# Tuning a nanobody against ribosomal protein uL16

Target, large ribosomal subunit protein uL16: MLMPKRVKYRKTQRGRMKGNSGRGTDVSFGSFGLKAIEPAWITSRQIEAARVAMTRFMKRDGKIWIRIFPDKPVTKKPAETRMGSGKGSPEFWVAVVKPGRIMFEADGVPKEVATEAFRLAAKKLPIKTRFIVRPDYED

Starting nanobody (VHH): EVKLVESGGGLVQPGGSLRLSCAASGSKFILYAMGWYRQTPGKQRDLVADISSKGRTYYGDSVKGRFTISRDNTKNTVYLQMNSLKPEDTAVYYCYGQDKYARRYWGQGTQVTVSS

Predicted starting complex, target first:
Amino acid sequence: MLMPKRVKYRKTQRGRMKGNSGRGTDVSFGSFGLKAIEPAWITSRQIEAARVAMTRFMKRDGKIWIRIFPDKPVTKKPAETRMGSGKGSPEFWVAVVKPGRIMFEADGVPKEVATEAFRLAAKKLPIKTRFIVRPDYED
Amino acid sequence: EVKLVESGGGLVQPGGSLRLSCAASGSKFILYAMGWYRQTPGKQRDLVADISSKGRTYYGDSVKGRFTISRDNTKNTVYLQMNSLKPEDTAVYYCYGQDKYARRYWGQGTQVTVSS
């Protein structure tokens, strides 16, 4: 029995196969990256959970960079509460992420370690992701 | 407690130059990344440029070729040389840093205004 058809992120196969990159698809600081393949609002809590998952797994031996910033506020105000006091609900913050965006980078660990660290981080994120290796990496 | 302090903002004519500085204090360790975001009213902060502790750089598309980021690790300071400034560069510029645990720190921002 074969798996059902994949979720999208199949607009083109260009970047993976040819090392061709667009904006935000390049690994800039490290050797490895975690790329979004779906659009999403990623909350600051989700980014923190991903950070903790990676740092716990790597036991602080490698380097990690967060390449997205949760700079968009999201406000929740129940209509009845708003009428009563005018006091708003607590805000939370999101990073707006488009497909192809590198969200996290890693270096200073073997490829296998970065792969597992990013797998654990991806479990904390609300979208499908892809592991990326810098085009000039030698394994 | 890491504290980031920006300086160097101001008013400049189109085509002019400014140099921003940001010093980090209170960190016992070198920051793994430092850089600059900017924000115009009603918009999200945009990454302008950043630089790793090893000197690897990234520039946003709208500033490539005009802005140059550098850092002095002995002073824990990052610099942004902004040349050929355009009215579209008008924004509050925020210094940021990431430590070895990828925790992020922000400065209070400095205003850059480009107008004739």

Residues are numbered sequentially along each chain, with no antibody scheme applied. The site centers on the target's stretch from Lys63 to Phe69, flanked by a helix bearing Arg51 and a loop bearing Phe29.

The binder's Tyr32, Gln98 and Arg104 hydrogen-bond with that stretch, while Ala33 and much of CDR2 gather around target Phe29. Binder Asp50 forms a salt bridge with target Arg67, and framework residues meet target Phe69, Asp71 and Lys72.

All structures and binding effects here come from computation, not experiment. Each trial modifies the reference, meaning the best design so far, and is compared with it.

## Trial 1: A33G, I51V, Y101I

Together these substitutions are predicted to be very harmful, leaving no reliable binding pose. In the reference, Ala33 rests against target Phe29, Ile51 grazes it, and Tyr101 meets target Arg60 and makes a backbone hydrogen bond to Arg51. All three replacements are smaller and could loosen the fit, but their effects cannot be separated.

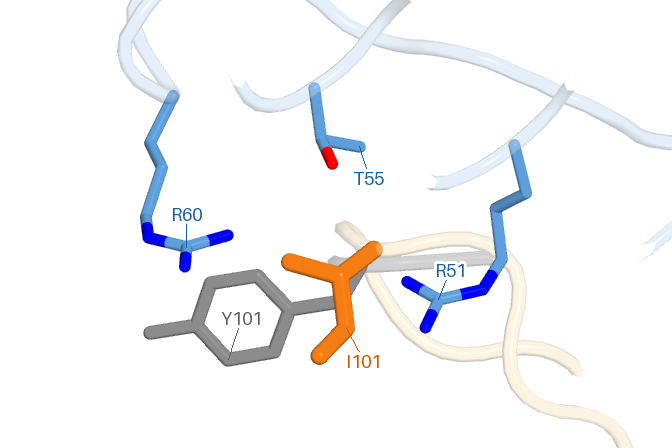
Y101I laid onto the earlier pose near target Arg51, Thr55 and Arg60, with the old side chain gray, the new one orange and target residues blue. Each close-up shows one of several predicted models, with close polar atoms joined by dashes; the description keeps to bonds found in a majority of the models.

## Trial 2: Q98Y, Y101T, R104V

The predicted effect is strongly negative, and the binder cannot be placed with confidence. Gln98 and Arg104 normally lie against target Ile66 and hydrogen-bond to the backbone of Ile66 and Ile68, respectively. Disturbing both, along with Tyr101, may undo CDR3's grip. The starting design remains the reference.

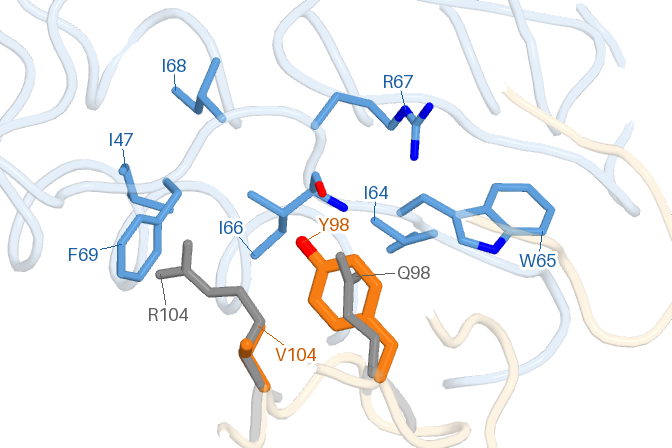
Q98Y and R104V laid onto the earlier pose beside target Ile66, Ile68 and Phe69.

## Trial 3: T57Y, Y101D

This pair outperforms the reference in silico and is carried forward. Tyr57, like the threonine before it, only brushes target Phe29. Asp101 keeps the backbone hydrogen bond to target Arg51 but gives up the contact with Arg60, and binder Arg103 now sits near the like-charged Arg51. An acid may suit these basic surroundings, although no new salt bridge appears and either substitution could be responsible.

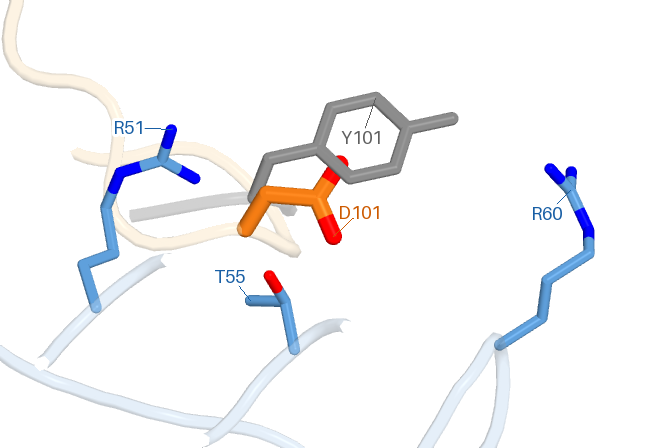
Y101D with target Arg51, Thr55 and Arg60.

## Trial 4: A102L

Leucine here is computed to be unfavorable, so alanine stays. Ala102 nestles among target Arg51, Ile64 and Ile66, whereas Leu102 reaches only the first two. Binder Gln98 gains a hydrogen bond to the Ile64 backbone, and Arg104 switches its backbone partner from Ile68 to Ile66. The larger side chain probably nudges CDR3 out of a snug fit.

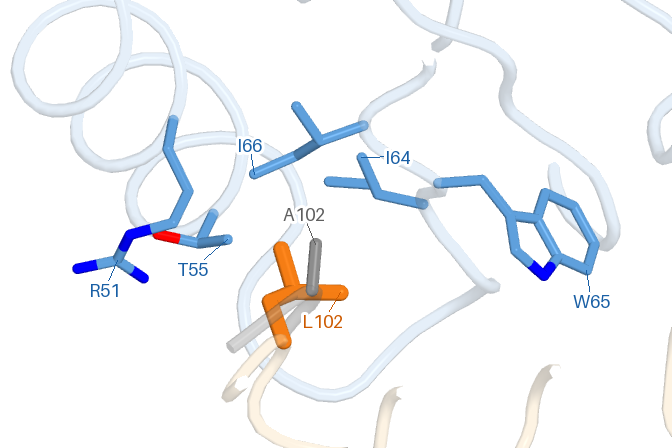
A102L among target Arg51, Ile64 and Ile66.

## Trial 5: A33F

This substitution is predicted to impair binding severely, and no dependable pose emerges. Ala33 lies directly against target Phe29. Two aromatic rings can stack well, but a spot filled by a methyl group likely has no room for another ring.

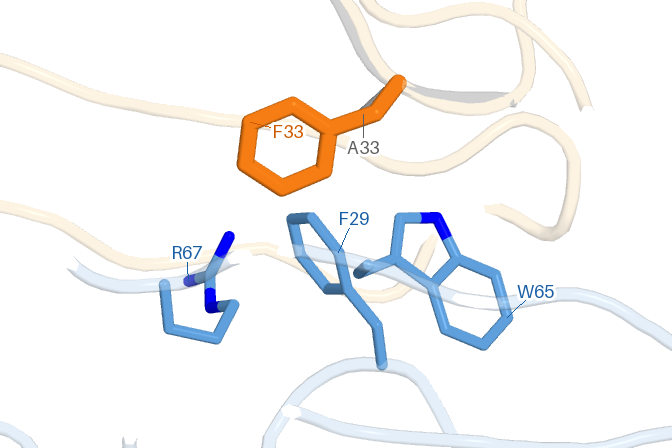
A33F laid onto the earlier pose near target Phe29, Trp65 and Arg67.

## Trial 6: S52T, R103Q, R104W

The combination is predicted to be helpful and becomes the reference. Thr52 keeps serine's contact with target Phe29 and adds Trp65. Neutral Gln103 settles against target Arg51, where arginine brought a like charge. Trp104 covers target Ile66 and Phe69 as arginine did, though without the hydrogen bond to Ile68.

The pose shifts, and binder Ser53 gains a hydrogen bond to target Lys63. Reduced repulsion and better hydrophobic contact are both plausible causes, but the credit belongs to the set.

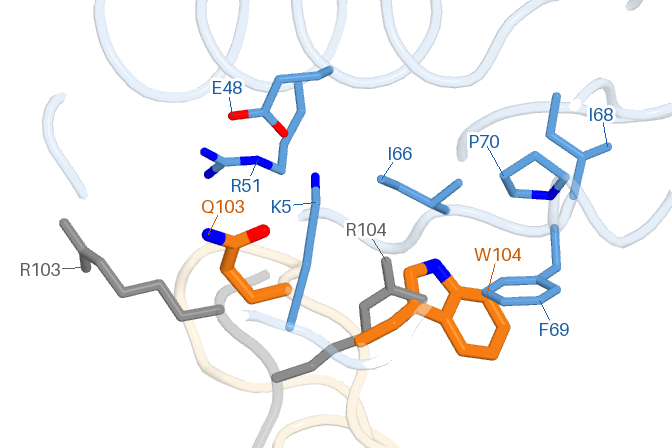
R104W and R103Q near target Arg51, Ile66 and Phe69.

## Trial 7: K54Y

The change is predicted to be harmless but no real gain, so it is not kept. Lys54 sits close to the like-charged target Lys63. Tyrosine removes that pairing, leans on Lys63 and Trp65, and hydrogen-bonds to target Asp107. However, binder Ser53 loses its bond to Lys63, which may offset the new contacts.

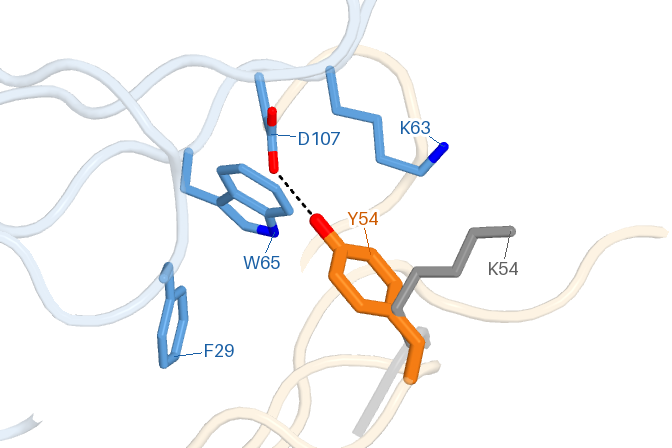
K54Y with target Lys63, Trp65 and Asp107.

## Trial 8: T52P, K54S, Q103N

This variant badly underperforms in silico, with no trustworthy pose. It alters Thr52 against target Phe29 and Trp65, Lys54 near Lys63, and Gln103 against Arg51. Proline could distort CDR2 and asparagine may be too short, though neither is tested alone.

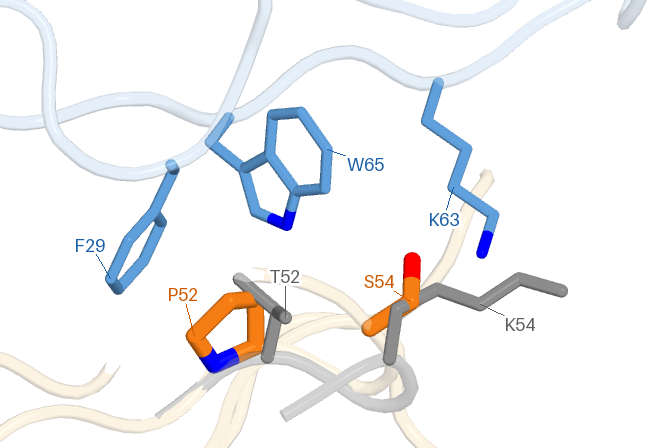
T52P and K54S laid onto the earlier pose near target Phe29, Lys63 and Trp65.

## Trial 9: R56F, D101T

The pair is computed to be highly unfavorable. Arg56 touches target Phe29 and Arg134 despite sharing the latter's charge, while Phe56 merely skims Ser28 and Phe29. Thr101 retains the backbone bond to target Arg51 and adds contact with Thr55, but the pose shifts, separating binder Ser53 from Lys63 and Gln103 from Arg51. Removing a like-charge pairing is no guarantee of improvement, and the loss could stem from either substitution.

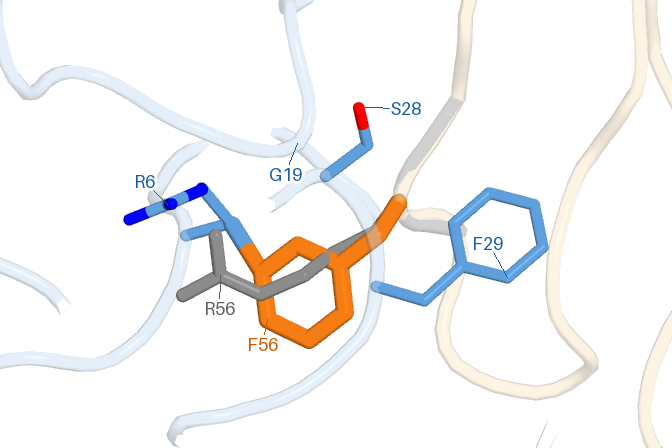
R56F near target Ser28 and Phe29, with the old binder laid onto the new pose.

## Trial 10: D50Y

Tyrosine is predicted to be very harmful here, and the complex has no convincing arrangement. Asp50 lies against target Phe29 while forming the salt bridge with Arg67. The substitution removes the charge and adds bulk, and either could explain the result.

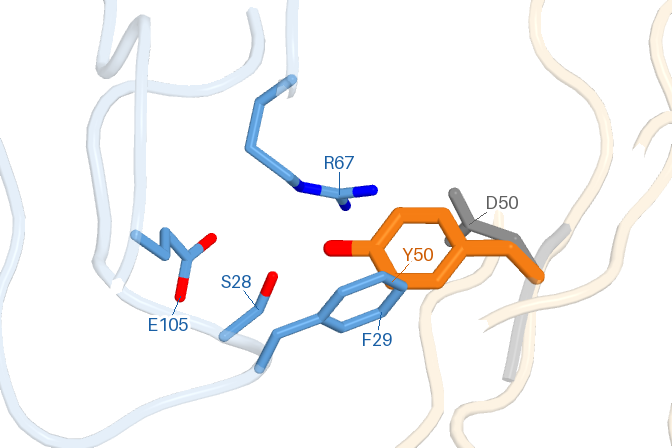
D50Y laid onto the earlier pose beside target Phe29 and Arg67.

## Trial 11: Y57F

Removing this one hydroxyl has a large negative predicted effect. Tyr57 only grazes target Ser28, and Phe57 grazes Ser28 and Phe29. The pose shifts, bringing framework Arg45 and Trp106 against target Tyr9. The hydroxyl seems to matter, but these faint contacts do not explain why.

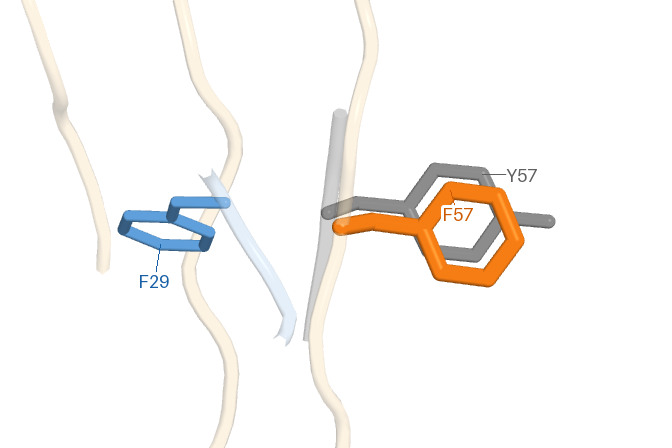
Y57F with target Phe29.

## Trial 12: L31F

Phenylalanine is predicted to improve binding and joins the reference. Neither side chain makes steady contact with the target, but nearby Ala33 regains a contact with target Phe29 that had lapsed along the way. The benefit may be indirect, through the shape of CDR1.

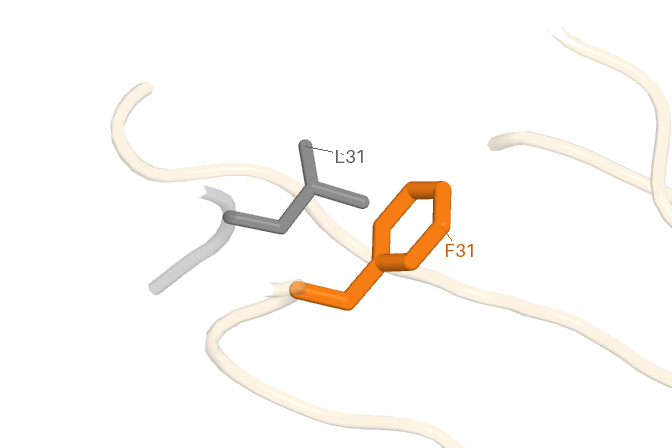
L31F, with no target residue close enough to be drawn.

## Trial 13: D50N, S53M

These substitutions are computed to be strongly unfavorable, and no credible pose results. Asparagine is about the size of Asp50 but cannot form its salt bridge with target Arg67. Together with D50Y, this suggests that the charge matters, although methionine could also crowd target Lys63, which Ser53 only lightly touches.

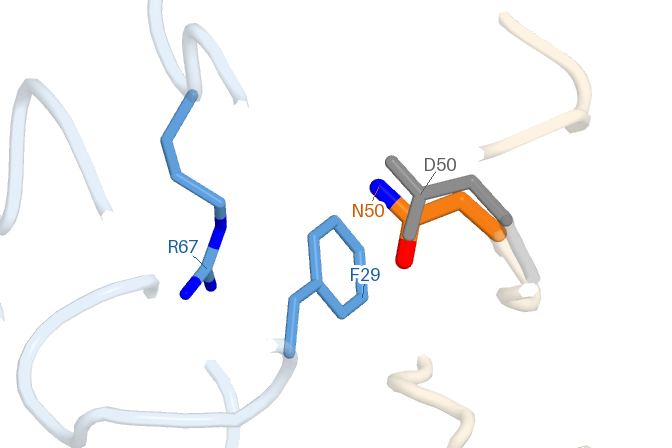
D50N with target Phe29 and Arg67.

## Trial 14: K28T, Y32N, K54Y

The predicted effect is roughly neutral, and the reference stands. Binder position 28 has no steady target contact as either residue. Asn32 loses tyrosine's contact with target Lys63 but preserves the backbone hydrogen bond to Trp65. Tyr54 replaces the like-charged lysine, lies against Lys63 and Trp65, and hydrogen-bonds to target Asp107 and the Phe29 backbone.

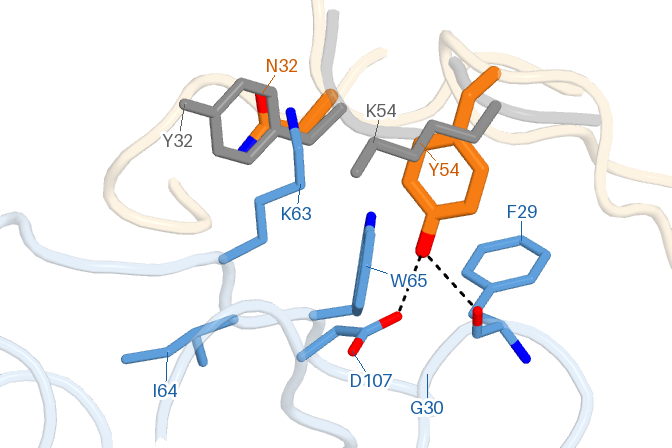
K54Y and Y32N near target Phe29, Lys63, Trp65 and Asp107.

## Trial 15: Y32N, K54Y

This pair performs about as well as the reference in silico and is not adopted. Asn32 and Tyr54 make the same contacts as in trial 14, so K28T appears to matter little. Binder Tyr57 loses a contact with target Lys18. Tyr54 may be making up for the missing Tyr32 ring beside target Lys63.

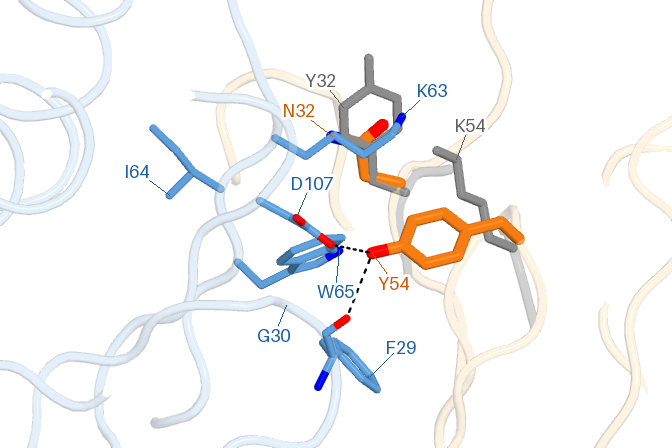
K54Y and Y32N with target Phe29, Lys63, Trp65 and Asp107.

## What the target wants from a binder

The best design, from trial 12: EVKLVESGGGLVQPGGSLRLSCAASGSKFIFYAMGWYRQTPGKQRDLVADITSKGRYYYGDSVKGRFTISRDNTKNTVYLQMNSLKPEDTAVYYCYGQDKDAQWYWGQGTQVTVSS

It carries L31F, S52T, T57Y, Y101D, R103Q and R104W, has a confidently modelled interface, and is predicted to bind far better than the start.

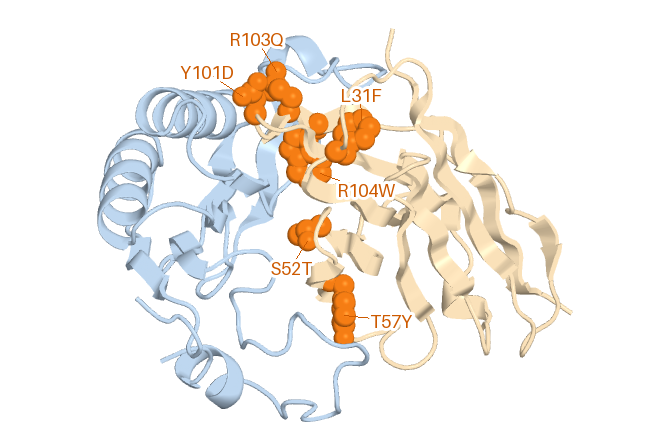
The final complex, with the target pale blue, the binder pale orange and side chains that differ from the start as orange spheres.

Around target Phe29, the predictions favor a compact fit: alanine at binder position 33, threonine at 52, and aspartate at 50 to pair with Arg67. They favor tyrosine over phenylalanine at 57, where it now hydrogen-bonds to the backbone of target Lys18 and Gly19, a possible reason for its hydroxyl's importance. Phenylalanine at 31 seems to help indirectly.

Along the target's central stretch, the favored design keeps hydrogen bonds from the backbone at binder position 32 to Trp65 and from Gln98 to Ile66. Small Ala102 fits among Arg51, Ile64 and Ile66, while Trp104 covers Ile66 and Phe69 and framework Trp106 also meets Phe69. Beside target Arg51 it places acidic Asp101 and neutral, hydrogen-bonding Gln103, although the gains involving 52, 101, 103 and 104 all come from combined substitutions.

The predictions argue against bulk at 33 or 102, losing the acid at 50, and dropping the hydroxyl at 57. Position 54 accepts lysine or tyrosine about equally, so extra contacts alone need not mean stronger predicted binding.